Reworking a helical minibinder against a bacterial SnoaL-like protein

A methionine, with its flexible, oily side chain, sat on a helix at the site studied here, on a bacterial SnoaL-like domain-containing protein. Around it lay leucines, acidic residues, short loops and another methionine on a strand. All structures were computed, and every effect on binding was a judgment drawn from a predicted interface, not a measurement.

The target sequence was: MTPFDDPQAELAWMFLQSLCEGGDLDEGFALLSNDFTYWSIVTRTELDKKTFRRAVERRKQVFEVNIELIRCVNEGETVVVEGHCDGVSADRTRYDSPFVCIFETRDGMIISLREYSDTQSLAEVYPVACATPGRC

The 79-residue starting binder was: NKEEKKLKEQFKSSIRLAEALVHNARKTPKGDEENIEVKPIIKRRMKKIKKIYKKIKDKDDEEKKQFKDIKKAVAEVLQ

Backbone model:
Amino acid sequence: MTPFDDPQAELAWMFLQSLCEGGDLDEGFALLSNDFTYWSIVTRTELDKKTFRRAVERRKQVFEVNIELIRCVNEGETVVVEGHCDGVSADRTRYDSPFVCIFETRDGMIISLREYSDTQSLAEVYPVACATPGRC
Amino acid sequence: NKEEKKLKEQFKSSIRLAEALVHNARKTPKGDEENIEVKPIIKRRMKKIKKIYKKIKDKDDEEKKQFKDIKKAVAEVLQ
């Protein structure tokens, strides 16, 4: 756990950790506004809060992940988190991807996340997500 | 020592998470689905805070104040 001096940066990191192995999704999703949206470079589609939660739950059935922080930069209500994600699927295929997450916050809650990561690495562990654009 | 320092860092993080959850509860009108749903989440987090707090052998004044303040804030939101 990395302490942050900026509460908005800490909010973003707490949320990302909630999506990882051992994380509490109820706690994480309580940090998101009701009109929260998620976008990913992998699918290039925008998901609402409920759809995003289902996608996370399904991903956790295929593989769990852990993350490490590289750096965090924020200005006003925008937070940018650079990190590294790793995981291993049940068939021992390894996921290993740097990522950048861009968060918008408002009134102490997260209102959007845009995620940039390595699409080729994801296709190796979870090809269903990458074979049909827009279906995640 | 290393173990005590780690516990204090976990405590601080846990306090900030509870503050974010309490903030959510305060923003939502009483009776809203969101307000009702966040209460059991806050209860679980407060339980974890109490656990970590008990494990810290040498609590400083800041930690004692943080614990007192979050207990009060949680109680107010859960009533």
């Amino acid at each position: 756990m990395t302490p942050f001096d900026d509460p908005q940066a800490e909010l973003a990191w707490m949320f990302l950790q909630s999506l990882c192995e051992g994380g509490d999704l109820d706690e994480g999703f309580a940090l998101l506004s009701n009109d929260f949206t998620y976008w990913s470079i992998v699918t290039r589609t925008e998901l609402d809060k409920k759809t995003f939660r289902r996608a996370v739950e399904r991903r956790k059935q295929v593989f769990e992940v852990n993350i490490e922080l590289i750096r965090c930069v924020n200005e006003g209500e925008t937070v940018v988190v650079e990190g590294h994600c790793d995981g291993v699927s049940a068939d021992r295929t390894r996921y290993d991807s740097p990522f950048v997450c861009i968060f918008e916050t408002r009134d102490g809650m997260i209102i959007s996340l845009r995620e940039y990561s390595d699409t080729q690495s994801l296709a190796e562990v979870y090809p269903v997500a990458c074979a049909t654009p827009g279906r995640c | 020592n290393k173990e005590e320092k780690k516990l204090k860092e976990q405590f601080k993080s846990s306090i900030r998470l509870a503050e974010a959850l309490v903030h959510n509860a305060r923003k939502t009108p009483k009776g809203d689905e969101e307000n009702i749903e966040v209460k059991p989440i806050i209860k679980r987090r407060m339980k974890k805070i109490k656990k970590i707090y008990k494990k810290i052998k040498d609590k400083d004044d800041e930690e004692k104040k943080q614990f007192k303040d979050i207990k009060k804030a949680v109680a107010e939101v859960l009533q």

On the binder's first helix, Leu17 rested against that helical methionine, target Met14, and against target Leu31. Arg16 paired with target Glu10, while His23, Asn24 and Lys27 reached the target around Asp107 to Met109. On the binder's second helix, Glu34 met target Asn34, and Ile41, Arg44 and Arg45 faced the acidic target patch of Asp24, Asp26 and Glu27. Each step made several replacements in the working design, the best so far.

The first step, H23R, N24W and I41K, was predicted to leave the binder far less able to bind. Binder His23 and Asn24 had hydrogen-bonded to the backbone of target Asp107 and Ala30, respectively, and Ile41 had leaned on target Asp26 and Glu27. The variant could not be placed reliably, so crowding by the larger side chains was only a possibility.

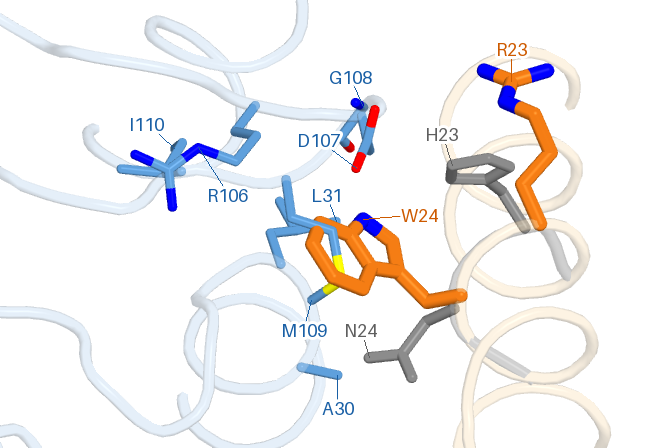
N24W and H23R, overlaid on the earlier pose near target Ala30, Asp107 and Met109, with old side chains gray, new ones orange and target residues blue. Only one of the repeated predictions is pictured each time, with dashes for its possible hydrogen bonds; the text counts only contacts that most of the models share.

For R16K, A20V and K27W, computed binding was much lower. Binder Lys16 touched target Glu10 without arginine's salt bridge, and Val20 pressed on target Leu31, which alanine had only grazed. Trp27 lost lysine's hold on target Asp107 and Met109, and binder His23 also let go of Asp107 and Gly108. Releasing that loop probably outweighed the added nonpolar contact.

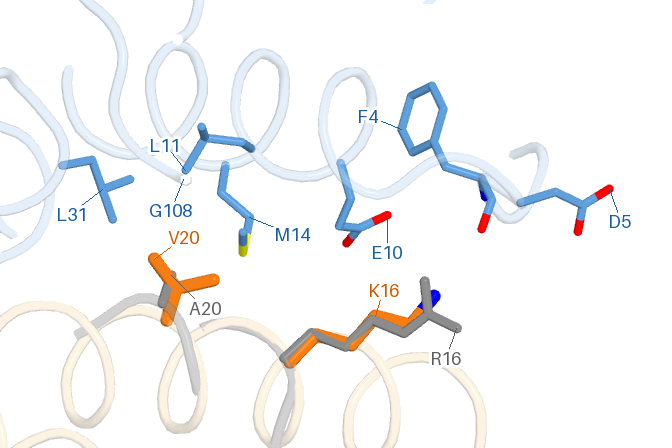
R16K and A20V near target Glu10, Leu11 and Leu31.

With R16I, H23S and R45K, binding was predicted to be far poorer. Binder Ile16 traded the salt bridge with target Glu10 for contact with Leu11, and Ser23, perhaps too short, made no lasting contact with the target loop. Lys45 preserved the salt bridge to target Glu27. New contacts from binder Ser13, Leu17 and Ala20 evidently did not compensate.

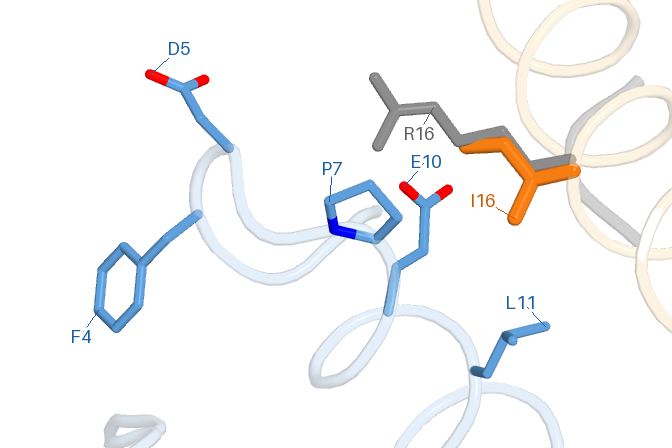
R16I beside target Glu10 and Leu11.

Introducing R16Y, N24D and R45M was expected to weaken binding greatly. The binder gave up the arginines that paired with target Glu10 and Glu27, and gained a negative charge where Asn24 had bonded to the backbone of target Ala30. No dependable pose emerged, although such a shift in charge would plausibly suit an acidic surface badly.

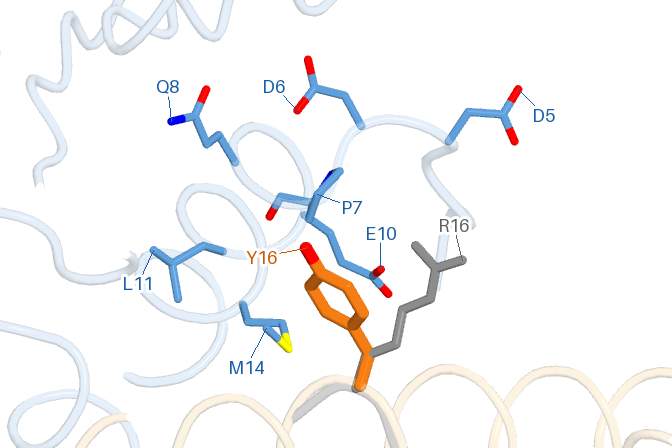
R16Y, overlaid on the earlier pose near target Glu10, Leu11 and Met14.

Modelled binding with A20R, E34K and R44W worsened sharply. Binder Ala20 had sat by target Leu11 and Leu31, an awkward setting for a long, charged arginine. Glu34 had hydrogen-bonded to target Asn34, and Arg44 had formed salt bridges with target Asp24 and Asp26, which tryptophan cannot do. The pose was too uncertain to show which change mattered.

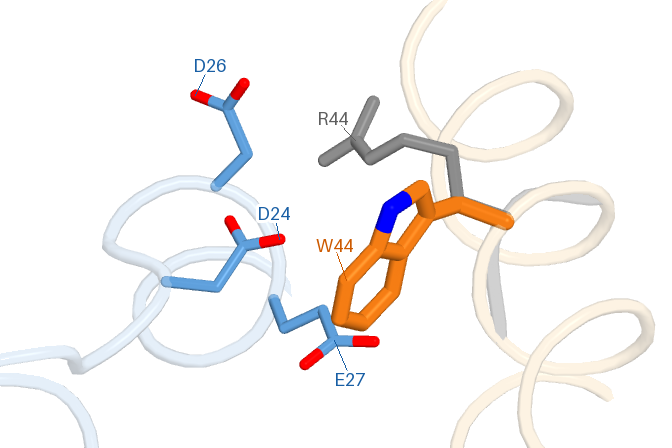
R44W, overlaid on the earlier pose by target Asp24, Asp26 and Glu27.

The R16K, I36L and A73S variant was predicted to be about as able to bind as the working design. Binder Lys16 again touched target Glu10 without a salt bridge, suggesting that this pairing was dispensable. Positions 36 and 73, on the second and third helices, stayed clear of the target. Binder Leu17 gained contact with target Glu27, while His23 no longer lay against Asp107. The variant was not kept.

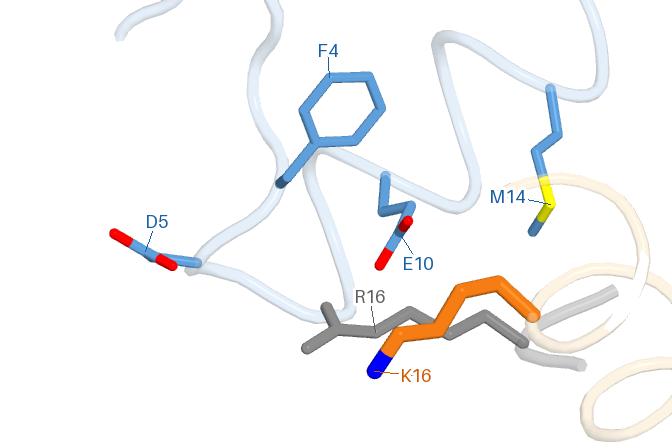
R16K near target Glu10 and Met14.

For R16K, V38I and Q66M, computed binding was roughly steady. Binder Lys16 and His23 behaved as in the previous step, and position 66 made no lasting target contact. The longer Ile38 settled against target Ala30, which valine had only brushed, but this brought no evident net benefit. The starting sequence remained the working design.

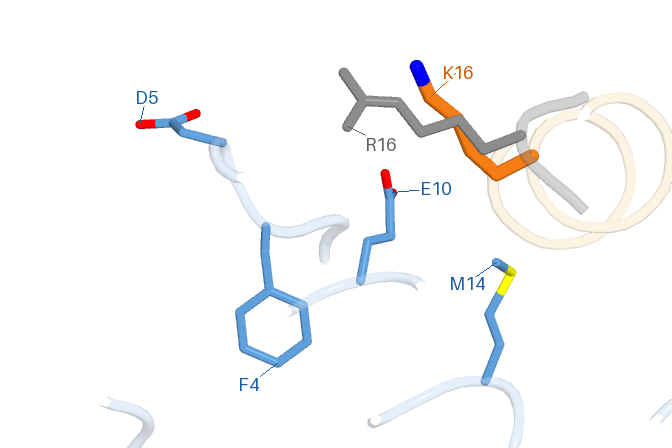
R16K with target Phe4, Glu10 and Met14.

With L17V, L21N and I41V, predicted binding was much poorer. Binder Leu17 had covered target Met14 and Leu31, Leu21 had skimmed Glu27, Ala30 and Leu31, and Ile41 had rested on Asp26 and Glu27. Each replacement removed nonpolar surface, which may have loosened the fit, but there was no trustworthy pose to confirm it.

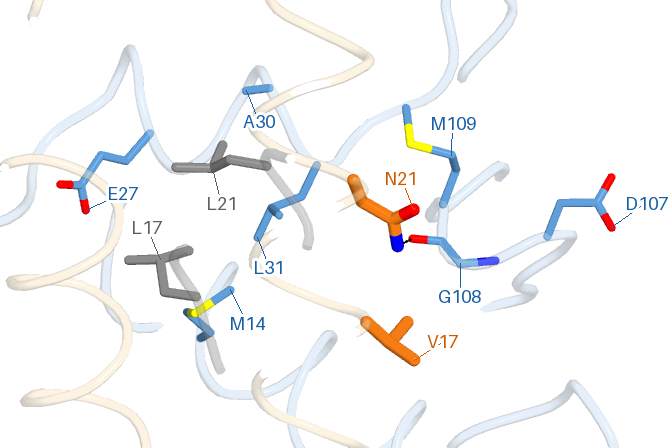
L21N and L17V, overlaid on the earlier pose by target Met14, Glu27 and Leu31.

Introducing K27D, V38A and I41L was expected to weaken binding severely. Binder Asp27 lost lysine's contacts with target Asp107 and Met109, possibly through repulsion by Asp107, and Ala38 fell short of target Ala30. Leu41 kept contact with target Asp26 but not Glu27, and binder Arg44 lost its salt bridge to Asp26. Even isoleucine and leucine might not have been interchangeable here.

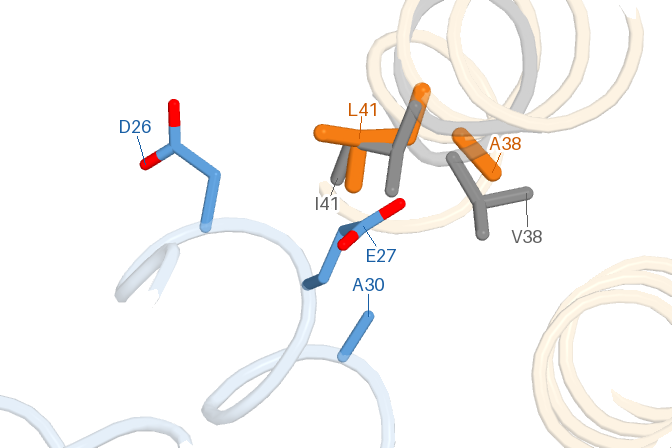
I41L and V38A facing target Asp26, Glu27 and Ala30.

Modelled binding with L17E, A20V and E34W worsened greatly. Binder Glu17 kept contact with target Met14 but lost Leu31, and Trp34 left target Asn34. The binder shifted, bringing Val20 and Leu21 onto target Met14 and letting Asn24 bond to the backbone of Gly108, while His23 detached from that loop. A charge on the oily patch may have helped displace the helix.

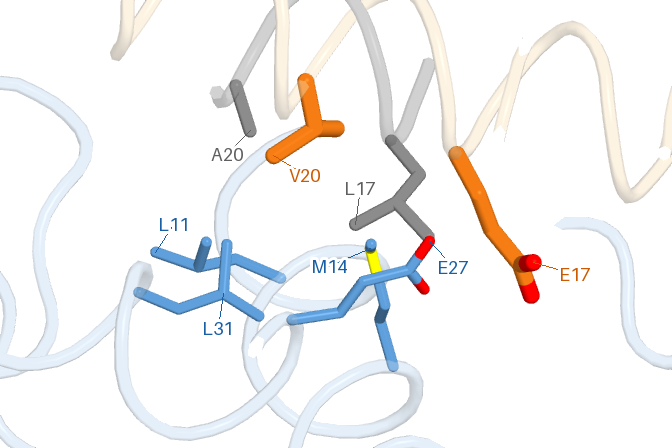
L17E and A20V near target Leu11, Met14 and Leu31.

The S13I, L17S and N24I variant was predicted to be far less able to bind. Binder Ile13 lost serine's contact with target Met1, and Ser17 hydrogen-bonded to target Glu27 instead of covering Met14 and Leu31. Ile24 lay against target Leu31 and Met109 but could not replace asparagine's bond to Ala30. Binder Ala20 reached Met14, while His23 fitted less snugly on the target loop. The new contacts were apparently a poor exchange.

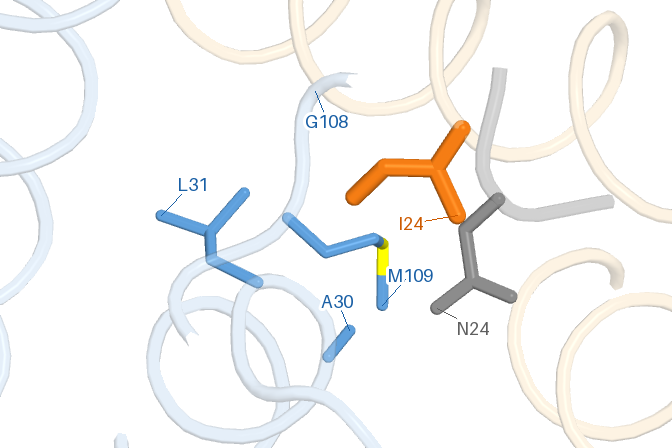
N24I among target Ala30, Leu31 and Met109.

For R16K, H23N and K27Q, computed binding was higher. Binder Asn23 hydrogen-bonded to the backbone of both target Asp107 and Gly108, where histidine had bonded only to Asp107. Gln27 kept lysine's bond to Asp107, though not its contact with Met109, and Lys16 this time formed the salt bridge with target Glu10. Neutral amides are natural partners for exposed backbone, and R16K had appeared in unchanged variants, so the loop contacts were the likelier cause. This became the working design.

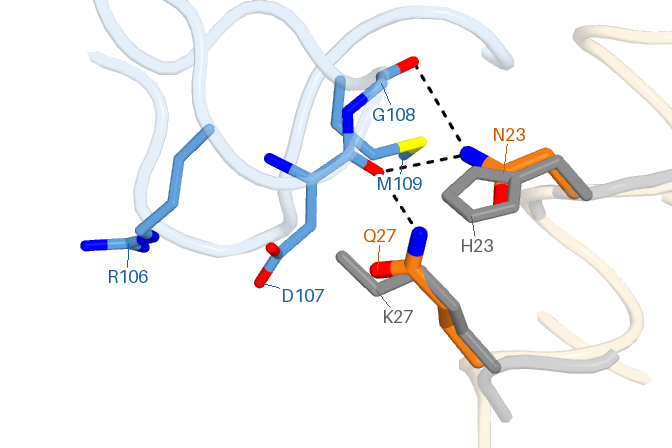
H23N and K27Q beside target Asp107, Gly108 and Met109.

With K16R, E34L and V38T, binding was predicted to be poorer. Binder Arg16 engaged target Glu10 as lysine had, and Thr38, like valine, only brushed target Ala30. Leu34 touched target Asn34 but lacked glutamate's hydrogen bond to it and its salt bridge, in this working design, to target Lys49. Binder Asp32 gained a bond to Asn34, but Asn23 lost its bond to target Gly108 and Leu21 left Glu27. The lost polar contacts offered a plausible explanation.

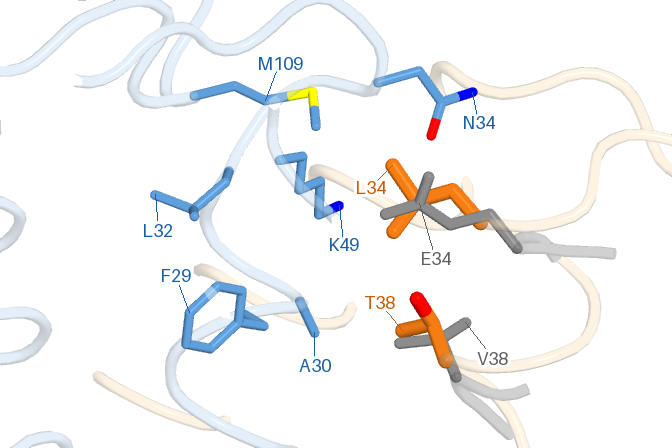
E34L and V38T near target Ala30, Asn34 and Lys49.

Introducing N24I, V38E and R44Y was expected to weaken binding greatly. These removed the side chains that bonded binder position 24 to target Ala30 and position 44 to target Asp24 and Asp26. Glu38 also added negative charge facing an acidic target. With no credible pose, these remained suspects only.

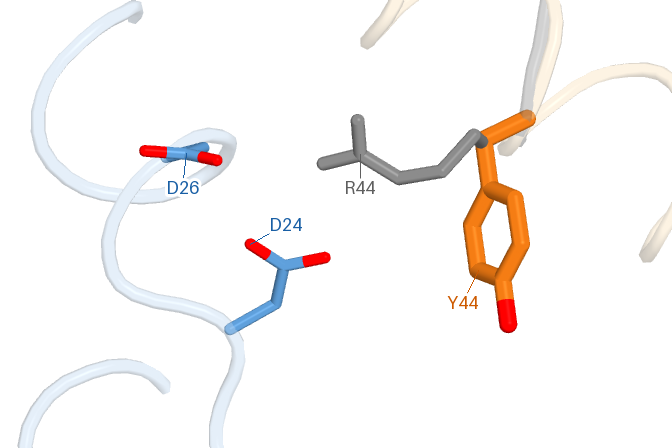
R44Y, overlaid on the earlier pose beside target Asp24 and Asp26.

Modelled binding with L17V, E34D and R44D worsened sharply. Binder Val17 reached target Met14 but not Leu31, and the shorter Asp34 lost its pairing with target Lys49 and scarcely met Asn34. Asp44 abandoned the salt bridges to target Asp24 and Asp26, where like charges would be expected to repel.

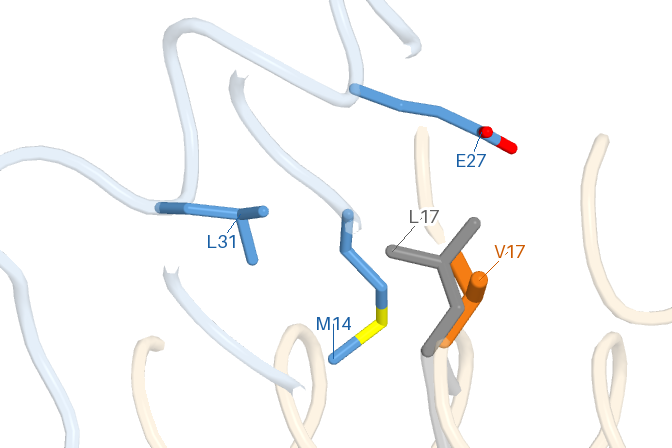
L17V near target Met14, Glu27 and Leu31.

The N24A, T28Y and K51A variant was predicted to be better able to bind. Binder Ala24 gave up the bond to target Ala30 but stayed against Met109, which Gln27 now also touched. In the binder's loop, Tyr28 lay against target Asn34, where threonine had made no lasting contact. Position 51 stayed off the interface, and Leu17 lost target Leu31. A small residue at 24 and a broad ring at 28 may have improved the fit, though neither was tested alone. This became the working design.

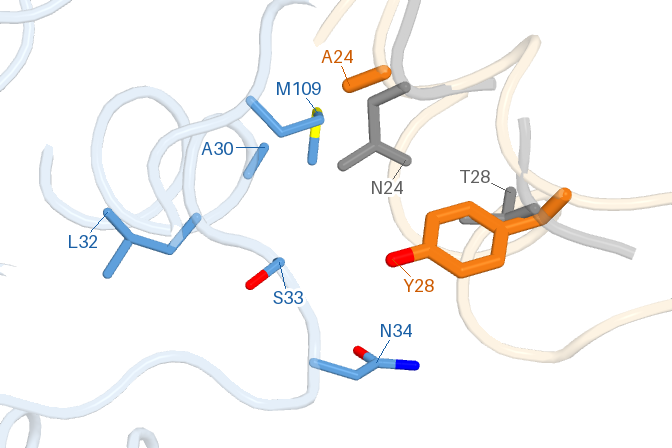
N24A and T28Y near target Ala30, Asn34 and Met109.

For L17S, E34D and R45Q, computed binding was much lower. Binder Ser17 only grazed target Met14, Asp34 lost the hydrogen bond to target Asn34, and neutral Gln45 gave up the salt bridge to target Glu27. Binder Lys16 regained a salt bridge with target Glu10, apparently too little to offset these losses.

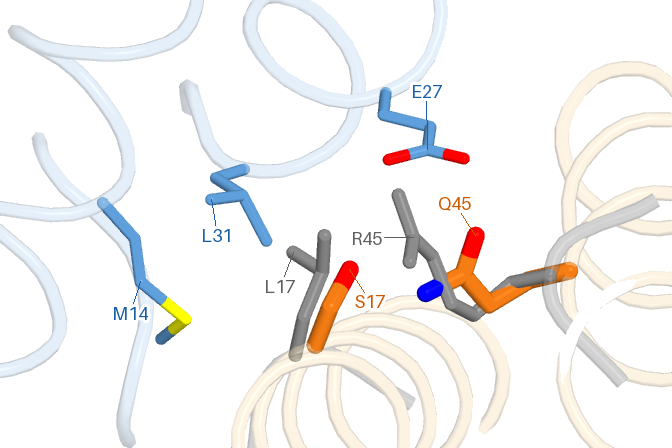
L17S and R45Q near target Met14, Glu27 and Leu31.

The best design carried R16K, H23N, N24A, K27Q, T28Y and K51A, and was predicted to bind far better than the start, with a confidently modelled interface. Its sequence was: NKEEKKLKEQFKSSIKLAEALVNAARQYPKGDEENIEVKPIIKRRMKKIKAIYKKIKDKDDEEKKQFKDIKKAVAEVLQ

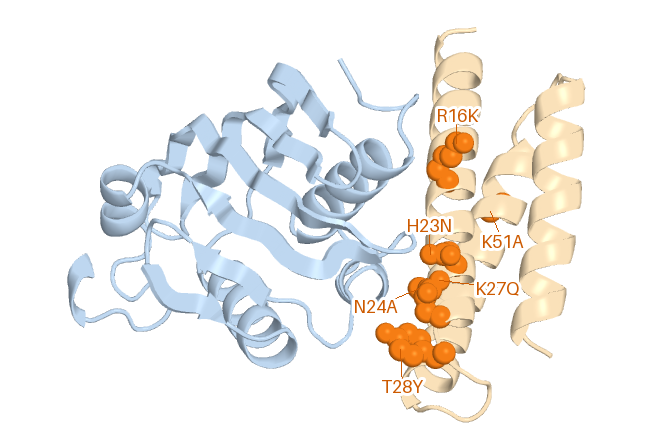
The final complex, with the target pale blue, the binder pale orange and the changed side chains as orange spheres.

Because replacements came in groups, the preferences at single positions remained inferences. On the binder's first helix, the predictions favored leucine at 17 over target Met14, leucine at 21 against Glu27, and lysine or arginine at 16 beside Glu10. At the target's Asp107 to Met109 stretch, they favored asparagine at 23 for backbone hydrogen bonds, with a small alanine at 24 and glutamine at 27 against Met109. Target Asn34 was best served by binder Tyr28 and Glu34, and the acidic patch by binder Ile41, Arg44 and Arg45.

The predictions argued against shrinking Leu17 or making it polar, enlarging Ala20, placing bulky or acidic side chains at 24 or 27, replacing Glu34 or Ile41, and removing positive charge from 44 or 45. Overall, they favored a binder that covered the target's methionines, offered amide hydrogen bonds to its loop backbone and met its acidic patch with arginines.